# A helical minibinder against a Streptococcus putative aromatic acid exporter

The binder covers a long, mostly helical surface where leucines and aromatic rings lie among polar and charged side chains. This surface belongs to a putative aromatic acid exporter C-terminal domain-containing protein from Streptococcus, and the 85-residue minibinder meets it with two helices. All structures here are computed, so every effect on binding is a prediction rather than a measurement.

Target sequence: MLIDLESEVESAIKLVYKEQHNQLFNLTNYQVHYFEMRRNQNNLLKQMTPKLEKLNLKSKESKLLGELFHETGHQLSEKNSGKSLIDQIEELLETYRSRELPKTREEFEQRALLYQLLHELERFIELKVDFYGYYFESE

Starting binder: SKSDIVKKAKAKFDVFMDKNFKSPEEQFKIILKELEKAIEKGDKKKVKKAKKKLKKLLKKAEKITFKLLAILLILFEALIDDDED

Co-folded model of the target and the binder:
Amino acid sequence: MLIDLESEVESAIKLVYKEQHNQLFNLTNYQVHYFEMRRNQNNLLKQMTPKLEKLNLKSKESKLLGELFHETGHQLSEKNSGKSLIDQIEELLETYRSRELPKTREEFEQRALLYQLLHELERFIELKVDFYGYYFESE
Amino acid sequence: SKSDIVKKAKAKFDVFMDKNFKSPEEQFKIILKELEKAIEKGDKKKVKKAKKKLKKLLKKAEKITFKLLAILLILFEALIDDDED
């Protein structure tokens, strides 16, 4: 009977220790992924800077891209947003895919820069959406 | 000029990135190690302290992203106004 009690106490201590370790592991995992998400976002922004310097597009496309970036900044800390922006970017990319081919080398190069920036911005937003989707979908 | 604005914003972006991101990553690794050791020892006070440090560091990482994005938005303002305004 004393041996059974000591075994039960030892098992209870191991369960408490295992639960504390699992809880802290889950918190550590969240924090690691959060930091990696922001690091990847920052690297994407760095990749955009030389493309932005070369961009001299007309007004309409540049304005749309600027508005997308502005709203992305507005939503940066929001946990349940971004999918509508991704849909808007995908619609804009499809619009470019259905247009006439560029008529000049300059037009081709400018469209390529804009296309690359849109993909990088989409990836930027996806990093946040994917992070919060993973950690908050368990409802 | 608007070209000057773009060049200044990119330079500010690069300086800010170089100064502010490398040190937080090193601090992050240190805090994770402190947290792992505190868990192994069952030291609840040190666990709580390490979690608080980690929370502050993640807020700093978020603020860095906000600042980088704000600098990029200055670039976009220059681009929008540069073409046929």
């Amino acid at each position: 009977m004393l041996i059974d009690l000591e075994s039960e106490v030892e098992s209870a201590i191991k369960l408490v220790y295992k639960e504390q370790h699992n809880q802290l592991f889950n918190l550590t995992n969240y924090q690691v992924h959060y930091f990696e998400m922001r690091r990847n976002q920052n690297n994407l922004l760095k990749q955009m800077t030389p493309k932005l310097e070369k961009l001299n597009l007309k007004s309409k496309e540049s304005k749309l891209l600027g508005e997308l970036f502005h709203e992305t900044g507005h939503q940066l800390s929001e946990k349940n947003s971004g999918k509508s922006l991704i849909d808007q970017i995908e619609e804009l990319l499809e619009t470019y895919r259905s247009r006439e081919l560029p008529k000049t080398r300059e037009e081709f190069e400018q469209r390529a820069l804009l296309y690359q920036l849109l993909h990088e911005l989409e990836r930027f937003i996806e990093l946040k959406v994917d992070f919060y989707g993973y950690y908050f979908e368990s409802e | 000029s608007k070209s000057d604005i773009v060049k200044k914003a990119k330079a500010k972006f690069d300086v800010f990135m170089d100064k502010n991101f490398k040190s937080p990553e090193e601090q992050f690794k240190i805090i994770l190690k402190e947290l792992e050791k505190a868990i192994e020892k069952g030291d609840k006070k040190k666990v709580k302290k390490a979690k608080k440090k980690l929370k502050k560091l993640l807020k700093k990482a978020e603020k860095i992203t906000f600042k980088l994005l704000a600098i990029l938005l200055i670039l976009f303002e220059a681009l929008i106004d540069d073409d046929e305004d």

Each candidate adds mutations to the parent sequence, the best design up to that point, and is compared with it.

## Along the binder's second helix

What is the predicted verdict on V6L, T65H and F76L? Unfavorable: binding is expected to weaken. In the parent, V6 rests against target E53, T65 hydrogen-bonds to target N42 beside L76 and F124, and F76 sits among target L52, L65, G66 and F69. The candidate cannot be placed reliably, so its contacts are unknown. Crowding by histidine or loss of the ring at 76 could be responsible. The parent stays.

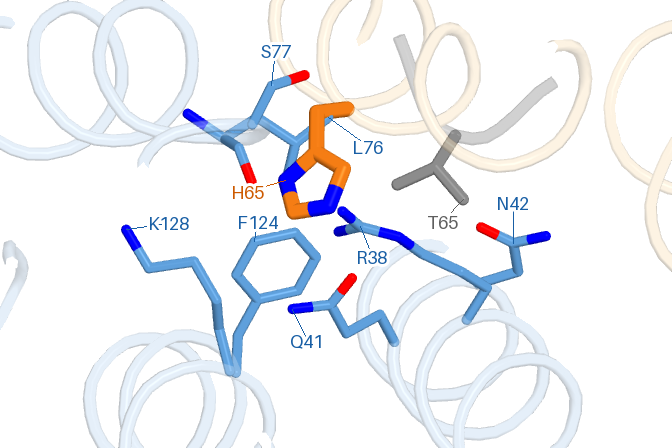
Binder T65H, laid onto the parent's pose near target N42, L76 and F124, with the old side chain gray, the new one orange and target residues blue. In every panel, a dashed line is a polar contact in that particular model; the text goes by what most predictions agree on, which may be fewer bonds.

Would swapping the parent for the L35I, I39V and F76Y candidate improve predicted binding? No, it is a lateral move. Binder I35 keeps target L24 and adds T28, while the shorter V39 leaves L24 and only grazes L27. Y76 gives up several hydrophobic partners but meets target L57 and hydrogen-bonds to the backbone of S62 and G66. These exchanges may cancel, and none is kept.

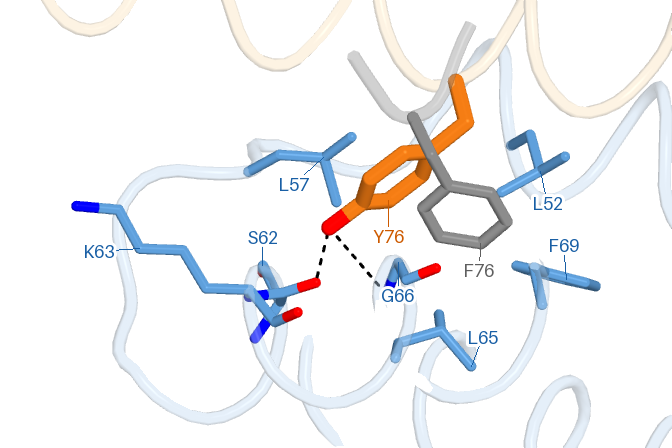
Binder F76Y among target L52, L57, S62, G66 and F69.

## Around target N42 and Q31

Is the candidate with M17F and E84N predicted to be a poorer binder? No, a far better one, and it becomes the parent sequence. F17, in helix 1, lies against target N42 and K46 just as methionine does, and position 84 has no lasting contact in either form. Nearby, binder D14 gains a salt bridge to target K46. A rigid ring may cover this spot better than a flexible chain, but the contacts do not explain so large a gain, and neither mutation is tested alone.

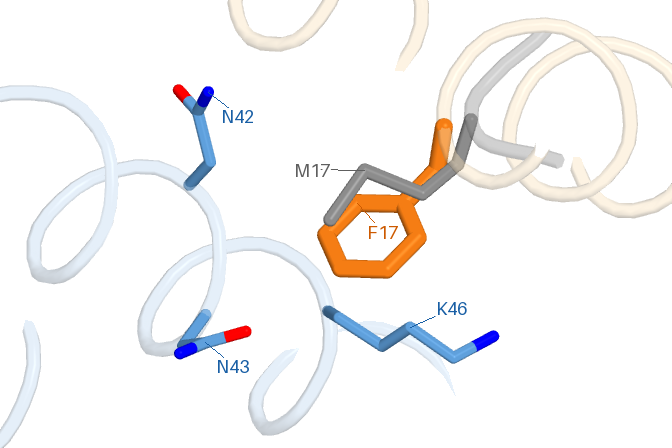
Binder M17F beside target N42, N43 and K46.

Are K44F, K51S and L58N bad news for predicted binding? No, they are good news. Neither lysine holds steadily to the target, whereas F44 reaches target H21 and F25, and S51 hydrogen-bonds to target T28. N58 stays against target Y34 and F35, as leucine does, while adding hydrogen bonds to Q31 and the backbone of Q31 and F35. Helix 2 seems better matched to this partly polar stretch, though the credit cannot be divided. All three mutations enter the parent.

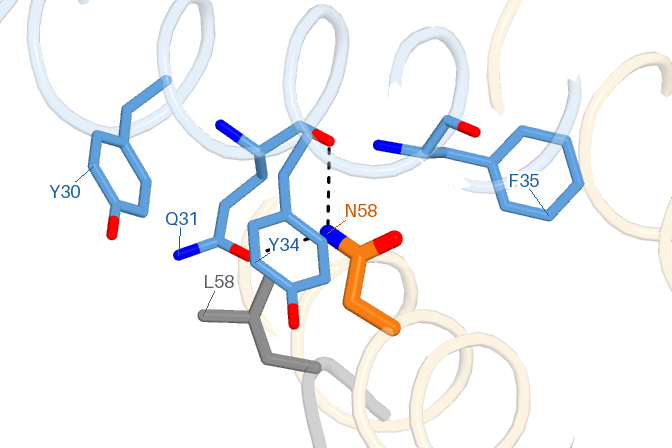
Binder L58N next to target Q31, Y34 and F35.

Is the combination of I39V, L54M and L73P deleterious in the model? No, it is neutral. Binder V39 settles against target F25, and M54 extends from target Q31 to V32. P73 loses target F69 and H70, and the salt bridge from binder E62 to target R38 disappears. Proline usually strains a helix, so small gains may be masking a cost. The parent is unchanged.

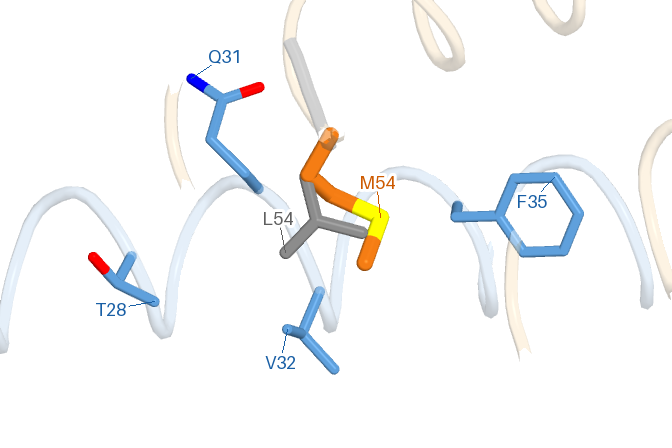
Binder L54M near target Q31 and V32.

## The first helix and neighboring sites

How does predicted binding fare with K10R, F28I and L57V? It weakens. Binder K10 lies along target T49, P50 and E53; arginine adds a hydrogen bond to T49 and a salt bridge to E53, but also brings its positive charge near K46. Binder I28 retains only target F35, losing V32 and E36, and V57 no longer reaches F35. Thinner hydrophobic cover around that ring plausibly outweighs the new polar bonds, and the candidate is dropped.

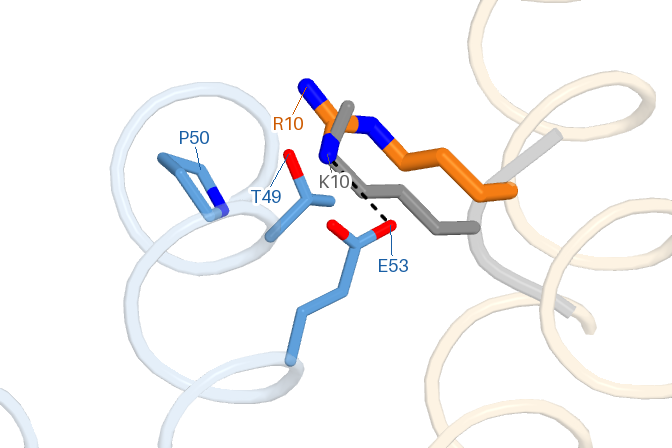
Binder K10R facing target T49, P50 and E53.

Would adopting F13Y, F44L and D83V improve modelled binding? No, it would be a setback. Binder Y13 keeps target L45, K46 and T49 and adds a hydrogen bond to the K46 backbone. L44 trades target H21 and F25 for L24, while position 83 remains marginal. Losing the ring at 44 may hurt, or the hydroxyl at 13 may not repay the cost of shedding water. The parent stands.

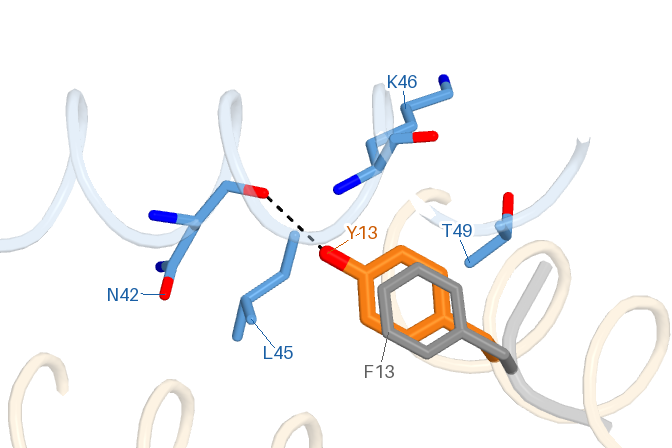
Binder F13Y against target L45, K46 and T49.

Does the candidate with F17Y and L69F bind more poorly in the prediction? No, it is equivalent. Binder Y17 preserves the contacts with target N42 and K46 and hydrogen-bonds to N43. Binder F69 keeps target L45, L76 and F124 and spreads to F69, T72 and G73, but binder T65 loses target L76 and binder E62 loses its bond to target S77. The larger ring may gain ground at its neighbors' expense. Neither mutation carries forward.

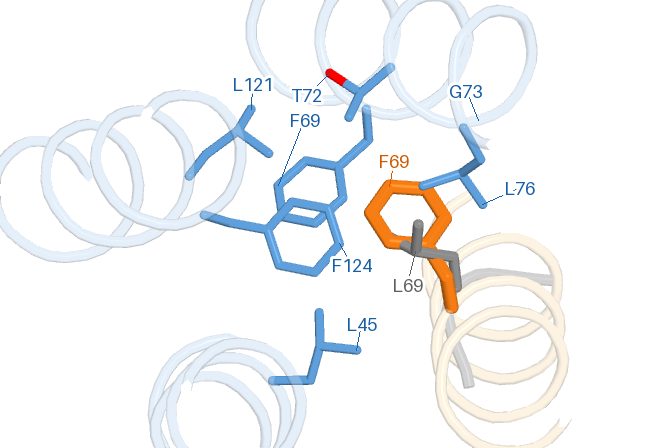
Binder L69F among target L45, F69, L76 and F124.

Do F21M and A61V spell trouble for predicted binding? No, they are neither good nor bad. Binder F21 only brushes target R39 and N43, and methionine makes similarly faint contact with N42. V61 meets target F35 and R38, just as alanine does. With one site peripheral and the other keeping its partners, little seems to change, and the parent remains.

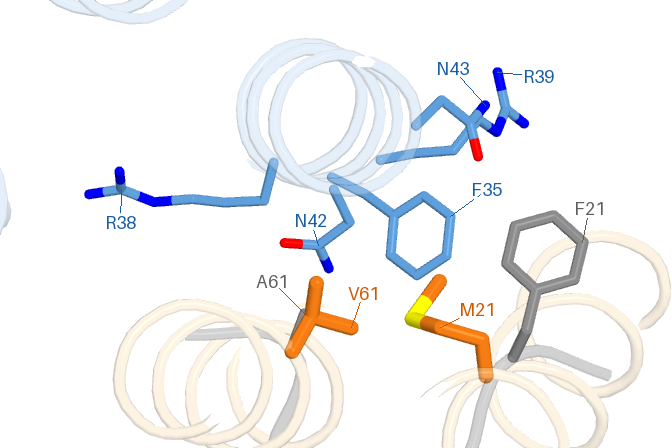
Binder A61V and F21M near target F35, R38, R39 and N42.

## The target helix from L24 to L52

Are K7A, S51Y and E77I expected to harm binding? No, their net effect is neutral. Binder A7 gives up a faint contact with target E53, and position 77 stays clear of the target. Y51 exchanges serine's hydrogen bond to target T28 for broad contact with L24, L27, T28 and Q31. Added surface may compensate for the lost bond. The parent is retained.

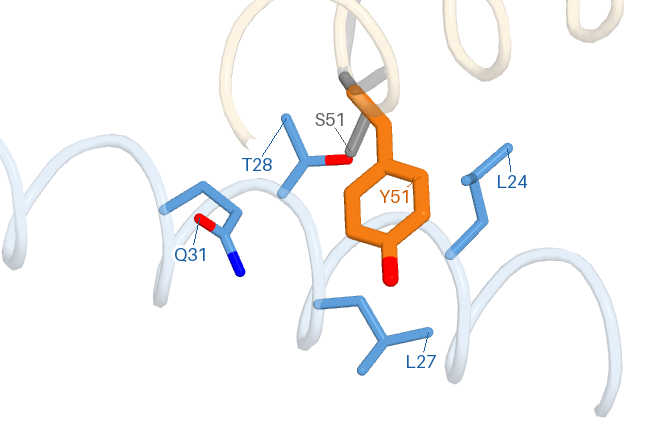
Binder S51Y over target L24, L27, T28 and Q31.

What does the model make of F28Y, F44Q and F66G? It predicts no real change. Binder Y28 keeps target V32, F35 and E36 and adds a hydrogen bond to E36. Q44 moves from target H21 and F25 to L24, G66 scarcely reaches the target L76 that phenylalanine covers, and binder S51 loses target T28. Either the rings at 44 and 66 are dispensable or Y28 offsets their removal. The candidate is set aside.

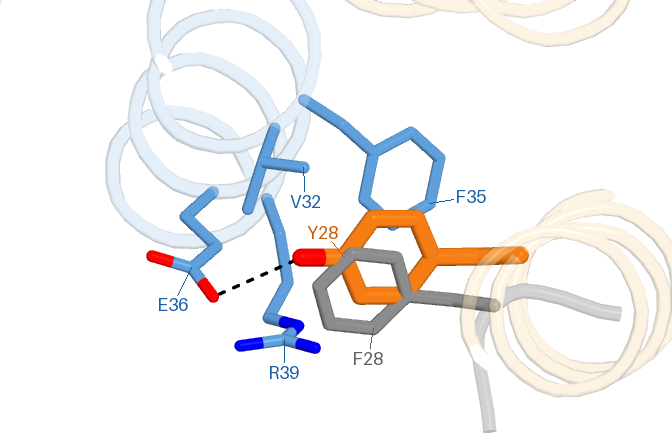
Binder F28Y beside target V32, F35 and E36.

Would switching to V6N and L68Y strengthen predicted binding? No, it is a step back. Binder N6 loses valine's contact with target E53, while Y68 keeps target N42 and adds L45. Farther along, binder I80 loses target K63. Asparagine is a poor helix former and tyrosine may crowd the interface, but the contacts do not settle the cause. The parent keeps its place.

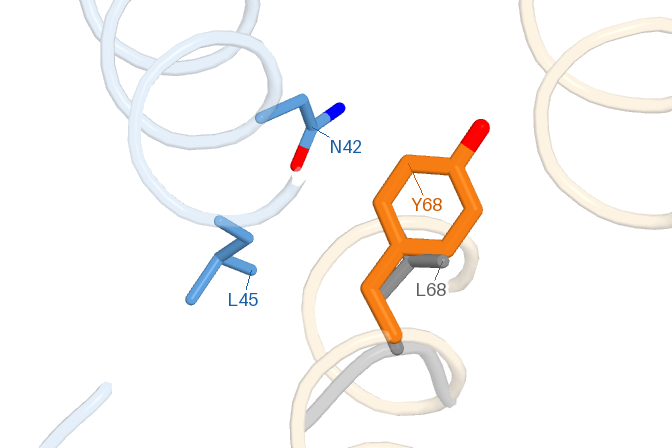
Binder L68Y next to target N42 and L45.

Is the F44Q and L72Q candidate a poorer binder in the model? Yes, poorer, so it is not kept. Q44 again shifts from target H21 and F25 to L24. Q72 stays between target L45 and L52, as leucine does, and hydrogen-bonds to the L45 backbone. Since F44Q also appears in a neutral candidate, suspicion leans toward L72Q: one hydrogen bond may not pay for placing an amide among leucines.

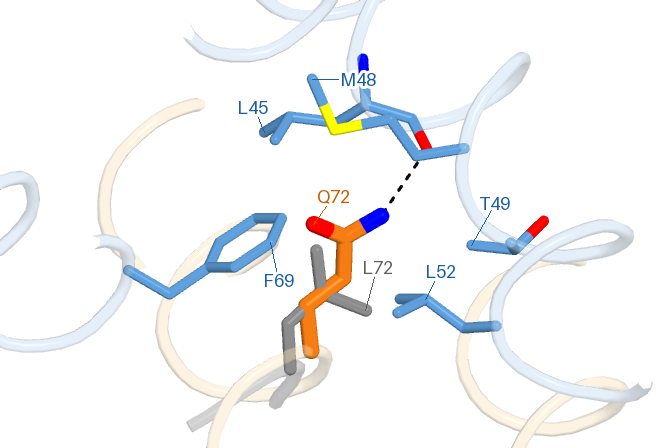
Binder L72Q near target L45, M48 and L52.

## Around target H21, R38 and R39

Are E25R and E62Q bad news for modelled binding? No, they make little difference. Binder R25 replaces a salt bridge to target R39 with a close approach of like charges. Q62 loses the salt bridge to target R38 and the hydrogen bonds to Y34 and S77, only skimming all three. Perhaps water competes well for these groups, making the bonds worth less than they look. The parent stays.

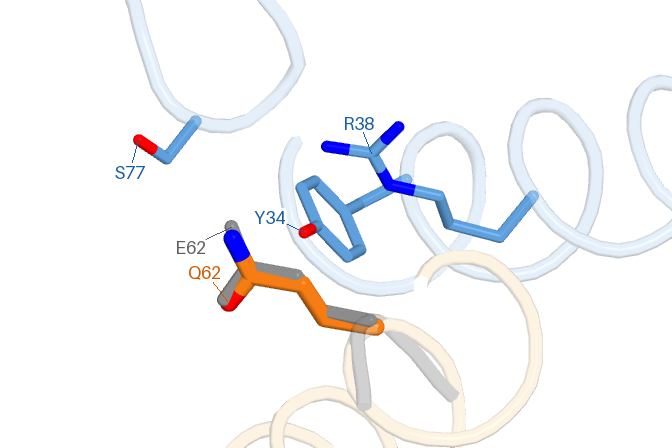
Binder E62Q near target Y34, R38 and S77.

Are F17H, F44D and V47A predicted to be deleterious? Yes, severely. Binder H17 keeps target K46 but loses N42. D44 hydrogen-bonds to target H21 and abandons F25, and A47 hardly reaches the target L24 that valine covers. Binder L69 also loses target L76 and F124. Removing hydrophobic surface at separate sites, while putting a charge by a nonpolar patch, probably loosens the whole interface. None is kept.

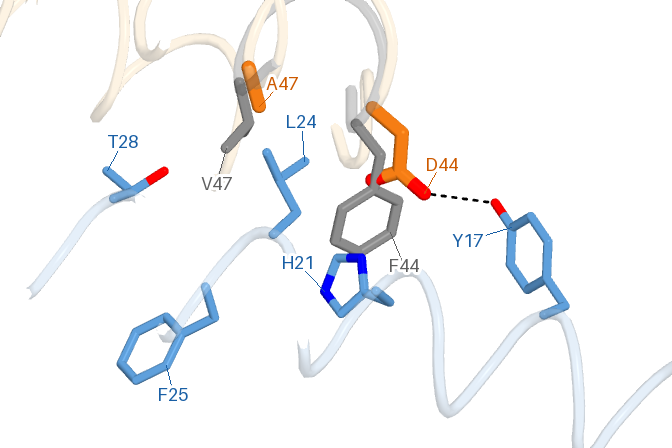
Binder F44D and V47A near target H21, L24 and F25.

What is the computed verdict on P24I, F28M and T65D? Strongly unfavorable: binding is predicted to be far weaker. Binder I24 touches target F35 as proline does, while M28 keeps F35 but loses V32 and E36. D65 pairs with target R38 in place of threonine's contacts with N42, L76 and F124. The binder shifts, and its L69 also loses target L76 and F124. A charge may suit this partly hydrophobic site badly, though the other mutations could share the blame. The parent holds.

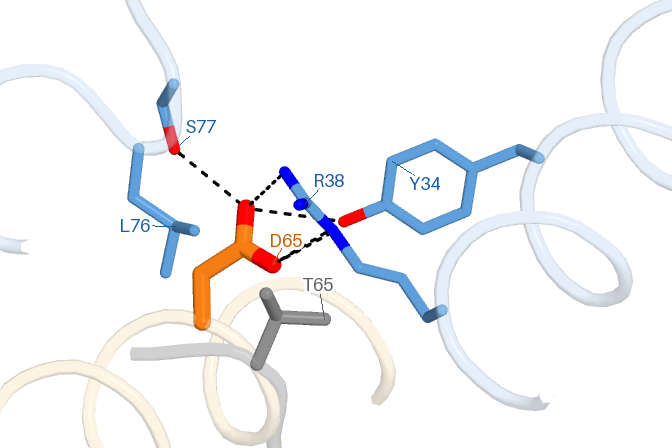
Binder T65D near target R38, L76 and S77, with the parent laid onto the candidate's pose.

## What this target wants from a binder

The best design carries M17F, K44F, K51S, L58N and E84N. It is predicted to bind far better than the starting binder, with a confidently modelled interface.

Final binder: SKSDIVKKAKAKFDVFFDKNFKSPEEQFKIILKELEKAIEKGDFKKVKKASKKLKKLNKKAEKITFKLLAILLILFEALIDDDND

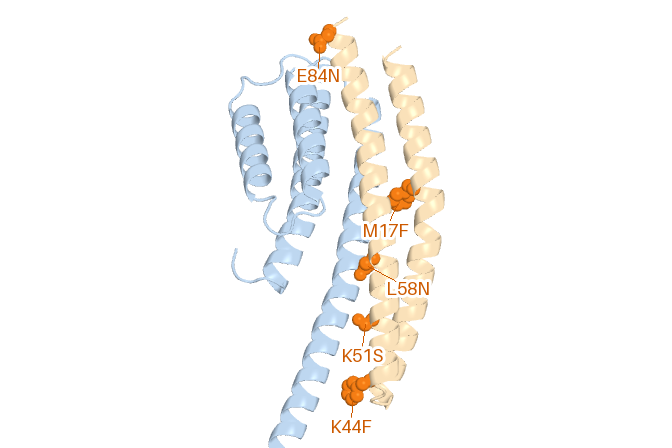
The final complex, with the target pale blue, the binder pale orange and side chains that differ from the start shown as orange spheres.

Because mutations come in groups, each positional preference is an inference. On binder helix 1, the predictions favor phenylalanine or tyrosine at 17, against target N42 and K46, and at 28, against target V32, F35 and E36. Valine at 6 and phenylalanine at 13 are worth keeping, since every candidate that replaces them does worse.

On helix 2, they favor asparagine at 58 for hydrogen bonds around target Q31, and threonine at 65 between target N42, L76 and F124. The hydrophobic stretch around target L45, L52 and F69 suits leucine or phenylalanine at binder 69, leucine at 72 and an aromatic ring at 76. Phenylalanine at 44 reaches target H21 and F25, although glutamine passes in one combination. Serine or tyrosine serves at 51, and the salt bridges from 25 and 62 appear dispensable.

The predictions argue against aspartate at binder 44 or 65, glutamine at 72, and giving up the six-membered rings at 17, 28 or 76. They also warn against trading hydrophobic cover for a new hydrogen bond or salt bridge, since several candidates gain such bonds and are still expected to bind more weakly.